A nanobody against an ArnR1-like winged helix-turn-helix protein

The target is an ArnR1-like winged helix-turn-helix domain-containing protein from a Candidatus Bathyarchaeota archaeon.

Target sequence, possibly a single domain of the protein: MAVNKSSGNSHRGRLDIISDILEASRRKVRKTQLMYRCNLSFKQVEHYLGFLLERKLLCHVDGDPCTFKITSKGERFLQAYKSLLRLMG

Starting nanobody, numbered sequentially along the chain: QVQLVESGGGLVQAGGSLRLSCTASGRTDGIQFMAWFRQAPGKEREFLATVLWEDGDTYYMDSVKGRFTISRDKGKNTVYLQMDSLKPEDTAVYYCTAIVVGKTTKTYWGQGTQVTVSS

Predicted complex (target, then binder):
């Protein structure tokens, strides 16, 4: 089985994607903008938005289920994650 | 100010297990991540695993995934590293770190605990 690697790389890649999404959502953004700006497939963006909304790192805005913005909790997470990345380098 | 104290290191035979603990004290109300790193003699410090403090999500390096488990007990302000199936190449000083967000973002390190795995 040749798929025994990349889980650690996937976690680093996942956290990088999360950081990119949070960064891109400092101003309100639409789902399709996130797909383009963060190089995500539809399946990927649905997955990450679900995760971020569940943990309240993003929120919906303007009563529109397709428009998102980073929350205060999301800002704190992003700051901490950037610090962790420097330690991981 | 956050103080981190590691414990649980020691000498163990290859194939054995150890559980490291790291207790945070002081102003701990802004902890966002706690993590484990290690540094073997003559090598660069290596990230192993992290836990997102609030909801317990974990992330691991491939080199330790499946053998090491990070967990936390928020009530005790303690993060753990359960290390199983230990190998001589796991010999290192193990460090706990906490990333804390308040008015600024601060990184705190423990003193380290030695783990030695013999054959």
């Amino acid at each position: 089985m040749a798929v025994n690697k990349s889980s650690g790389n996937s976690h680093r890649g996942r956290l990088d994607i999360i950081s990119d999404i949070l960064e891109a959502s400092r101003r309100k953004v639409r789902k399709t903008q996130l797909m383009y700006r963060c190089n995500l497939s539809f399946k990927q963006v649905e997955h990450y938005l679900g995760f971020l909304l569940e943990r309240k790192l993003l929120c919906h805005v303007d009563g529109d289920p397709c428009t998102f913005k980073i929350t205060s909790k999301g800002e704190r997470f992003l700051q901490a994650y950037k610090s962790l990345l420097r330690l991981m380098g | 100010q956050v103080q981190l104290v590691e414990s649980g290191g020691g000498l163990v035979q290859a194939g054995g297990s150890l559980r490291l603990s790291c207790t945070a004290s002081g102003r701990t109300d802004g902890i966002q991540f706690m993590a484990w790193f290690r540094q073997a003699p003559g090598k660069e410090r290596e990230f192993l695993a992290t836990v997102l403090w609030e909801d317990g999500d974990t992330y691991y390096m491939d080199s330790v995934k499946g053998r090491f488990t990070i967990s936390r007990d928020k009530g005790k302000n303690t993060v753990y590293l359960q290390m199983d199936s230990l190998k001589p190449e796991d010999t290192a000083v193990y460090y706990c770190t906490a990333i804390v967000v308040g008015k600024t973002t601060k990184t705190y390190w423990g003193q380290g605990t030695q783990v030695t795995v013999s054959s």

No experiment stands behind the structures or binding outcomes described here; all are computed predictions.

With I99T, the binder is predicted to hold the target more loosely. In the starting design, which serves as the parent, I99 of CDR3 rests against A80, S83 and L84 on a target helix. With threonine there, the binder cannot be placed reliably on the target. Threonine keeps the branched shape but brings a hydroxyl to a largely nonpolar patch, where it may shed water without compensation. The parent is kept.

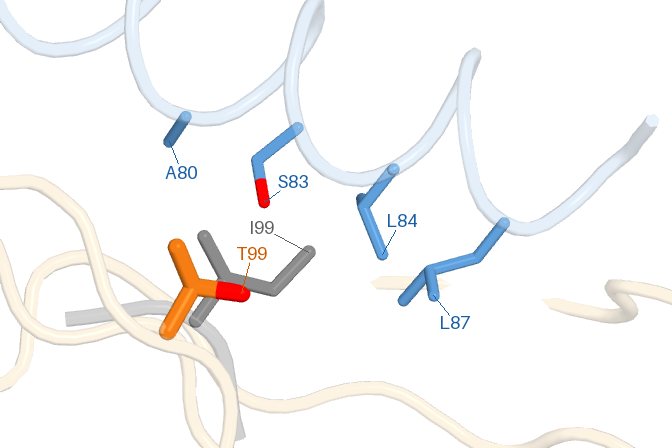
I99T beside target A80, S83, L84 and L87, with the old side chain in gray, the new one in orange and target residues in blue. The close-ups each come from a single predicted structure, whose polar contacts are dashed; the text goes by what most predictions agree on, which may be fewer bonds.

According to the structural model, G102H + T107V increases binding. Both mutations lie in CDR3. Binder H102 grazes target R76, whereas glycine has no persistent contact, and V107 lies against target L87 as threonine does. Elsewhere, binder Q32, F47 and V101 gain contacts with target R76, L84 and Q79, respectively. A methyl in place of a hydroxyl plausibly suits the neighboring leucine, but neither mutation can be credited alone. This design becomes the parent.

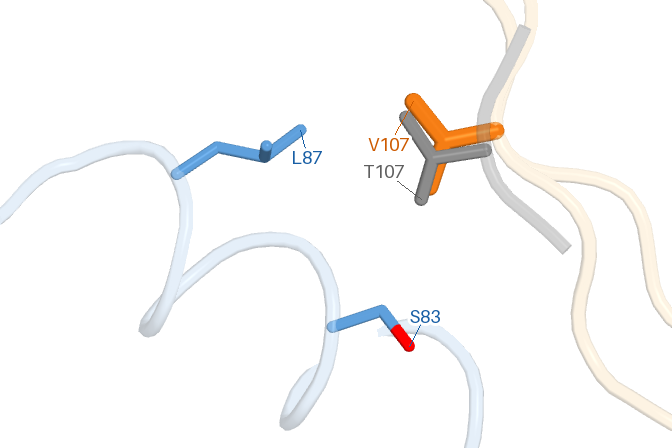
T107V beside target S83 and L87.

Carrying I99S, the modelled complex appears far less stable than that of the parent. The isoleucine's packing against target A80, S83 and L84 gives way to an uncertain binding mode. Serine is polar and even smaller than threonine, so it probably leaves the patch poorly covered. The mutation is dropped.

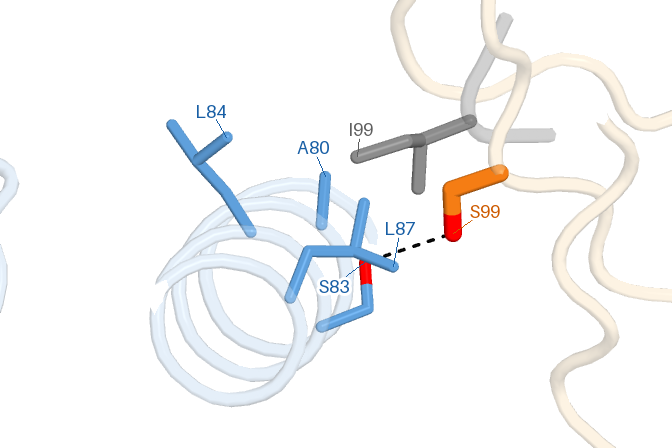
I99S beside target A80, S83, L84 and L87.

The binder bearing I99F falls far short of the parent in predicted binding. Phenylalanine is hydrophobic, yet no dependable arrangement of the complex emerges. The space that isoleucine fills beside target A80 and L84 seems too small for a rigid ring, and I99 stays.

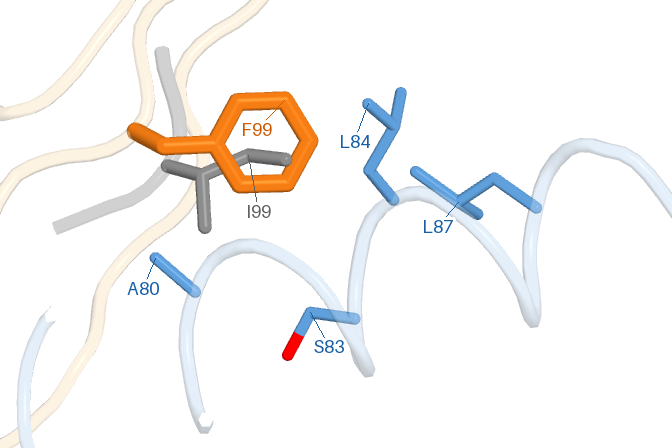
I99F with target A80, S83, L84 and L87.

After I99Y, the binder is expected to bind much more loosely. Again it finds no well-defined position on the target. Tyrosine combines the bulk of phenylalanine with a hydroxyl, and the result supports the inference that this site has no room for an aromatic side chain. The parent is unchanged.

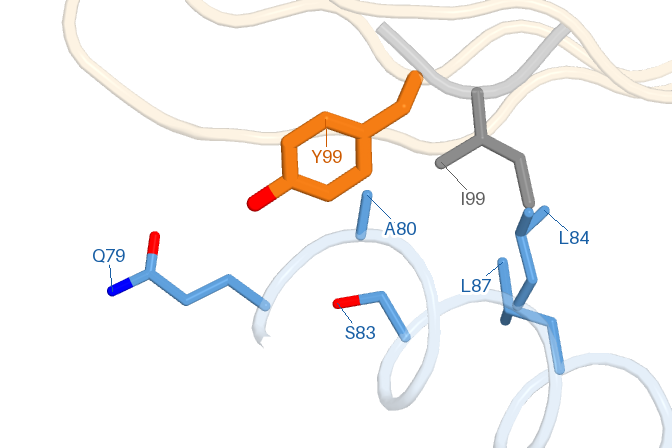
I99Y with target Q79, A80, S83, L84 and L87.

Per the model, F33W + V107Q probably lowers affinity sharply. In the parent, F33 of CDR1 nestles among target F77, A80, Y81 and L84, while binder V107 covers target L87. The variant's structure is too uncertain to assign contacts. The larger indole may crowd the first site, or the polar amide may suit the second poorly, and the two effects cannot be separated. Neither mutation is kept.

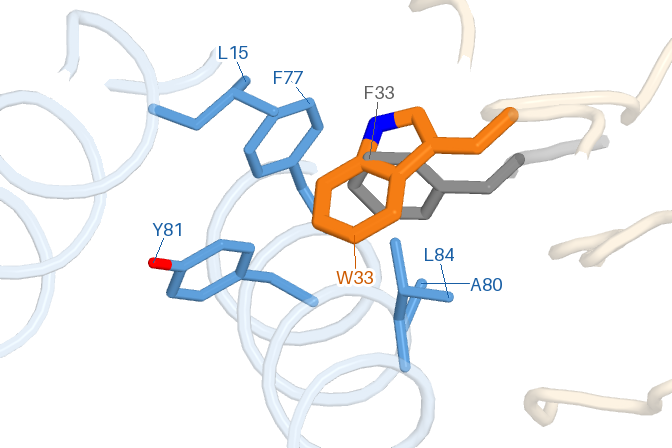
F33W among target L15, F77, A80, Y81 and L84.

With H102D + T105N, the binder's predicted grip on the target is looser. In CDR3, D102 loses the histidine's glancing contact with target R76, and N105 brushes only target Q79, where threonine also brushes A80 and S83. Binder Q32 parts from target R76 and binder I99 from target S83, although binder Y59 gains target G13. The loop may sit less snugly along the helix, but which mutation is responsible is unknown. Both are dropped.

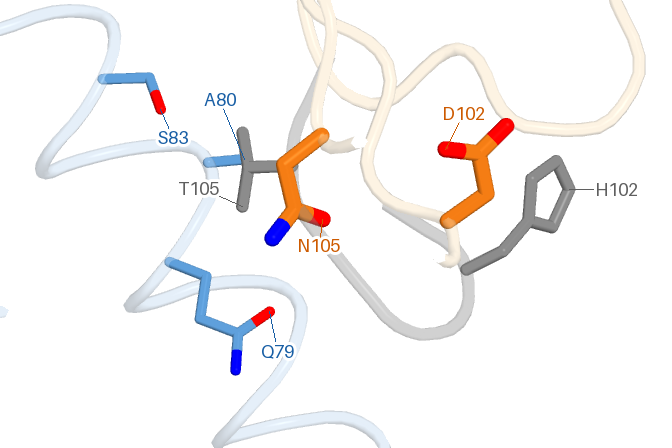
H102D + T105N near target Q79, A80 and S83.

According to the structural model, K103S leaves binding essentially unaffected. This CDR3 lysine only skims target Q79, and serine makes no lasting contact. Neither the length nor the charge of the lysine seems to matter much here, and the parent stands.

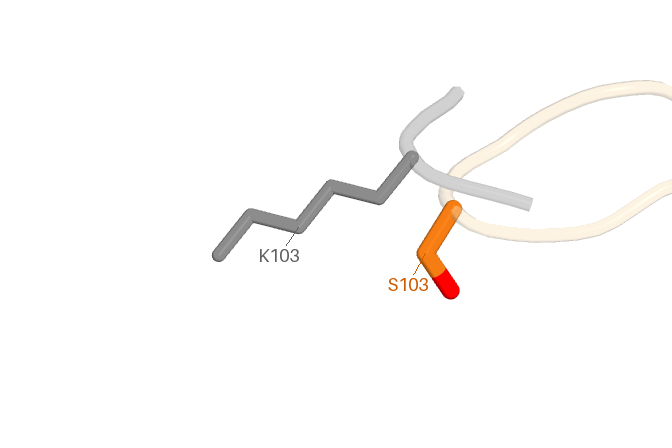
K103S, with no target residue close enough to be drawn.

Carrying T50L, the computed complex appears much less stable. Binder T50, in CDR2, sits against target L84, whereas the leucine variant has no trustworthy docked position. Leucine would seem a natural partner for another leucine, so the likely difficulty is fitting a larger side chain of different shape. T50 is retained.

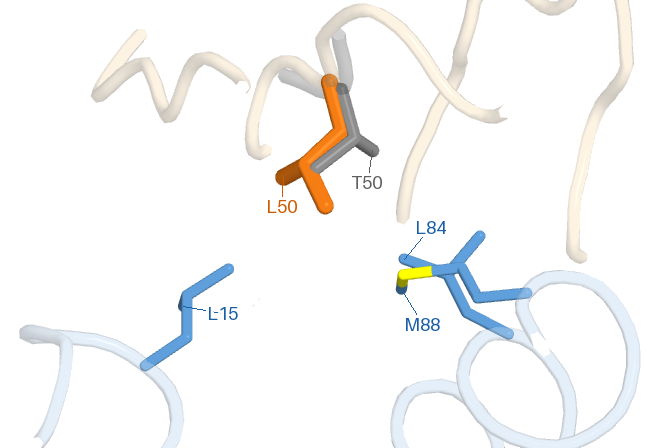
T50L beside target L15, L84 and M88.

The binder bearing V101E underperforms the parent in predicted binding. V101 of CDR3 spans target R76, Q79 and A80, while glutamate keeps only R76 and shows no salt bridge to it. Binder Q32, Y59 and I99 lose target R76, L15 and S83, respectively, though binder D55 gains target F51. Compact nonpolar packing appears to be worth more here than an opposite charge near the arginine. V101 stays.

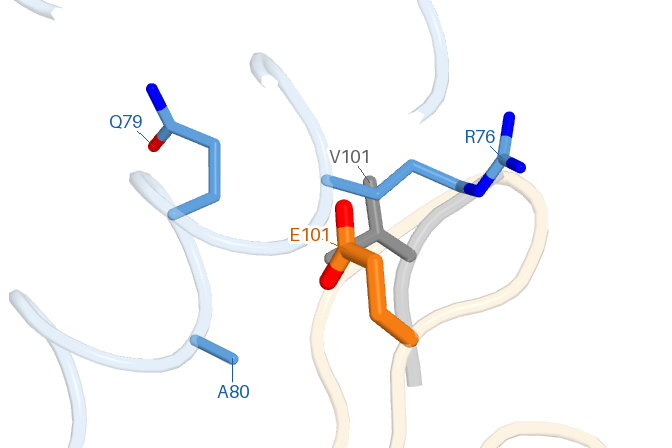
V101E beside target R76, Q79 and A80.

After D55L, the binder is predicted to bind more tightly. The CDR2 aspartate forms a salt bridge with target R55. Leucine gives that up, but still lies along the arginine and also reaches target F51, while binder F47 loses touch with target L84. An exposed salt bridge often yields little because both partners are already well hydrated, so covering an aromatic ring is plausibly the better bargain. This design becomes the parent.

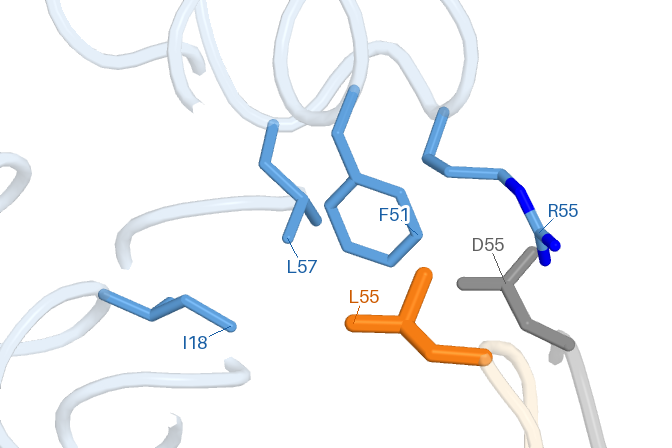
D55L among target I18, F51, R55 and L57.

Per the model, F33S + Y59W probably lowers affinity. Binder F33 contacts target L15, F77, A80, Y81 and L84 in the parent, whereas serine scarcely reaches L84. In CDR2, W59 keeps the tyrosine's contact with target L15 and adds Y81, L85 and M88. The binder shifts on the target, and its L55 trades target R55 for F77. The tryptophan's new contacts may fail to make up for the missing phenyl ring, though neither mutation is tested alone. The pair is discarded.

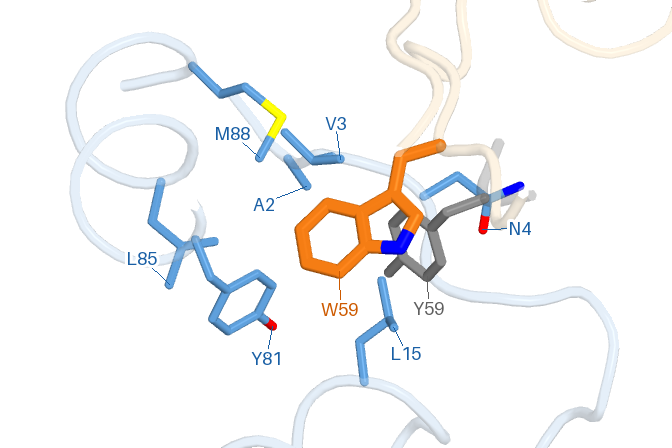
Y59W with nearby target residues, including L15, Y81, L85 and M88.

With T50N, the binder is computed to hold the target far more loosely. No reliable complex replaces the one in which threonine meets target L84. Polar asparagine and nonpolar leucine both branch farther from the backbone than threonine does, so their shared result points to size or shape more than polarity. The parent keeps T50.

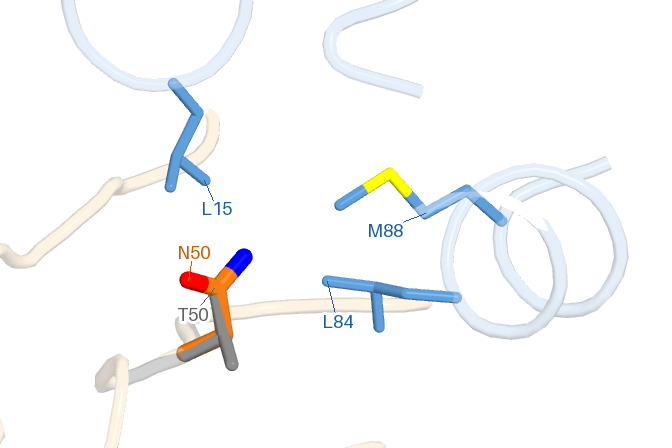
T50N laid onto the parent's pose, with target L15, L84 and M88.

According to the structural model, L52A greatly increases binding. L52 of CDR2 presses against target L15 and F77, which alanine touches only lightly. The gains appear among its neighbors: binder L55 now reaches target L57 and F77, and binder D57 reaches target L15, while binder I99 loses target S83. The leucine may have been keeping the rest of CDR2 from settling onto the surface. This design becomes the parent.

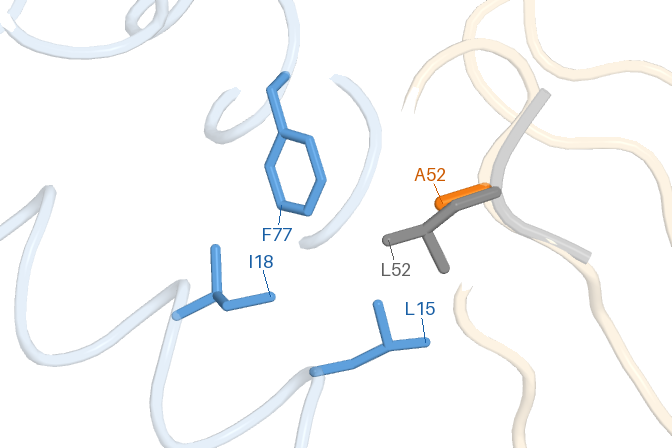
L52A beside target L15, I18 and F77.

Carrying D57F, the modelled complex appears about as stable as that of the parent. Binder D57, in CDR2, forms a salt bridge with target R14 and contacts L15. Phenylalanine instead lies against target R14, I18 and F51. Binder E54 gains salt bridges to target R55 and K73, while binder L55 loses target F77. Gains and losses seem to cancel, and D57 stays.

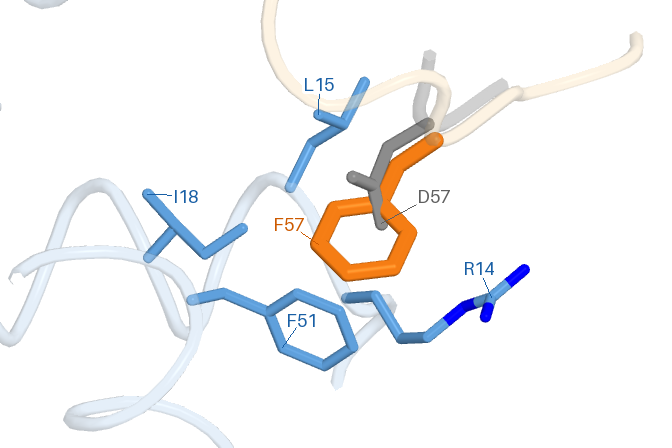
D57F among target R14, L15, I18 and F51.

The binder bearing I99V performs like the parent in predicted binding. Valine preserves the contacts with target A80 and L84. It is nearly the same shape as threonine, which fares worse on an earlier parent, suggesting that the site needs a side chain that is nonpolar as well as compact. The parent retains I99.

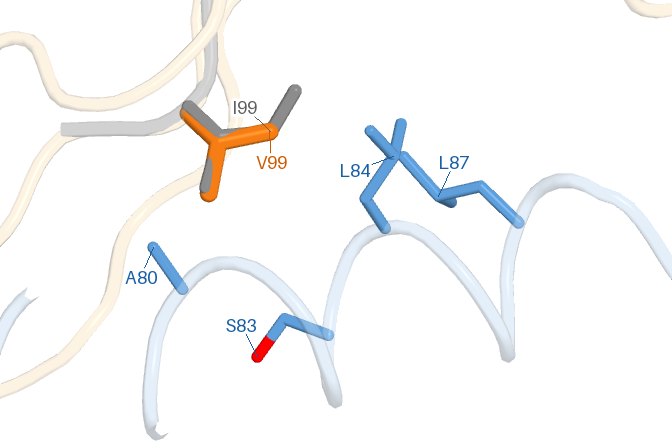
I99V beside target A80, S83, L84 and L87.

After T105V, the binder is expected to bind much as before. The CDR3 threonine forms a hydrogen bond to target Q79, which valine replaces with simple packing. That bond probably offers little advantage over bonds to water. The mutation is not carried forward.

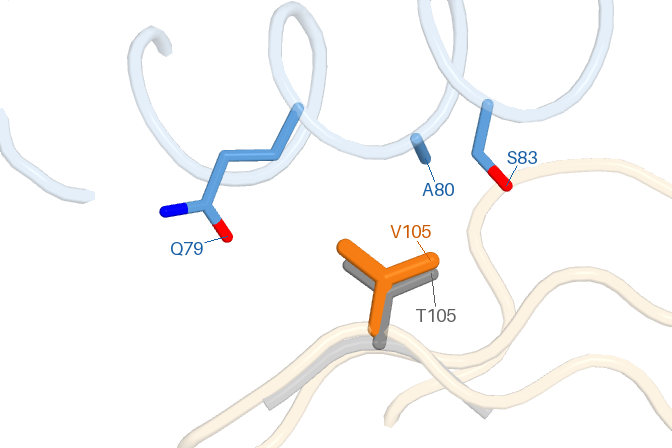
T105V beside target Q79, A80 and S83.

Per the model, A52Q probably leaves affinity about the same. Glutamine restores fuller contact with target L15 and F77. Binder E54 gains a salt bridge to target K73, and binder T105 loses its hydrogen bond to target Q79. Since a long side chain is tolerated, size alone cannot explain alanine's advantage over leucine; flexible glutamine may adapt where the branched leucine cannot. A52 stays.

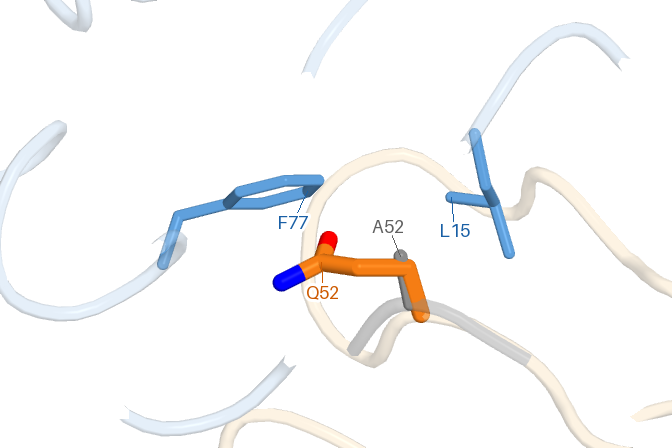
A52Q beside target L15 and F77.

With F33M + V107W, the binder is predicted to attach more loosely. Binder M33 keeps target F77, A80, Y81 and L84 but loses L15. Binder W107 retains target L87, adds S83 and L84, and forms a hydrogen bond to S83, while framework W109 loses its hold on target L87. Binder Q32 gains packing against target F77 and a hydrogen bond to its backbone, and binder F47 regains target L84. With so much gained, the contacts do not readily explain the decline, and neither mutation can be singled out. Both are dropped.

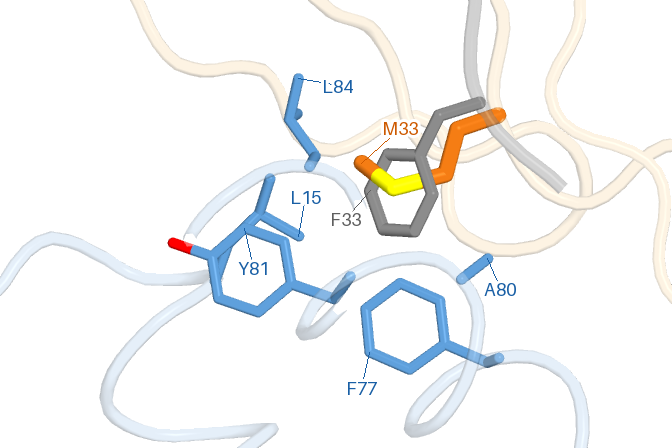
F33M among target L15, F77, A80, Y81 and L84.

The best design overall carries L52A + D55L + G102H + T107V. It is predicted to bind far better than the starting nanobody, and its interface is modelled with confidence.

Final sequence: QVQLVESGGGLVQAGGSLRLSCTASGRTDGIQFMAWFRQAPGKEREFLATVAWELGDTYYMDSVKGRFTISRDKGKNTVYLQMDSLKPEDTAVYYCTAIVVHKTTKVYWGQGTQVTVSS

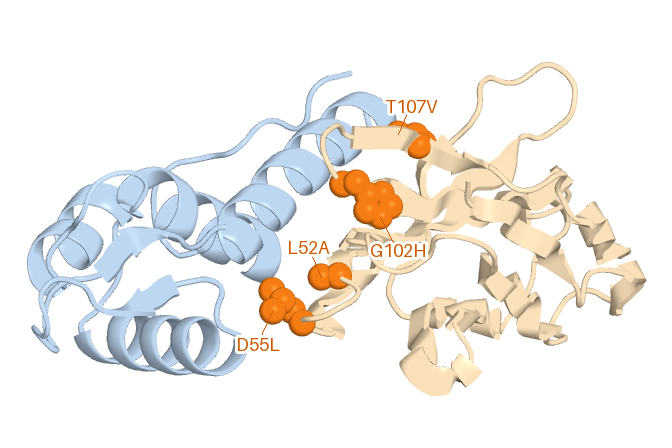
The whole final complex, with the target in pale blue, the binder in pale orange and the side chains that differ from the start as orange spheres.

The predictions favor a binder that covers the target's nonpolar helical surface at F77, A80, Y81, L84, L87 and M88 with closely fitting side chains. At the center, they favor isoleucine or valine at binder position 99, threonine at 50 and valine at 101. Binder F33 packs broadly and seems worth keeping, although its replacements come only in paired mutations. Target L87 is covered by binder F37, V107 and W109, and target M88 by binder F47, with the benefit of V107 seen only together with H102.

In CDR2, the predictions favor leucine at binder position 55, facing target F51, R55, L57 and F77, and alanine or glutamine over leucine at binder position 52. Binder positions 57, 103 and 105 tolerate the substitutions tried, even when a salt bridge or hydrogen bond is lost. The changes to avoid are polar or aromatic residues at 99, leucine or asparagine at 50, and glutamate at 101. Against this target, predicted binding appears to depend more on how well a side chain fits, and lets its neighbors fit, than on how many contacts it adds.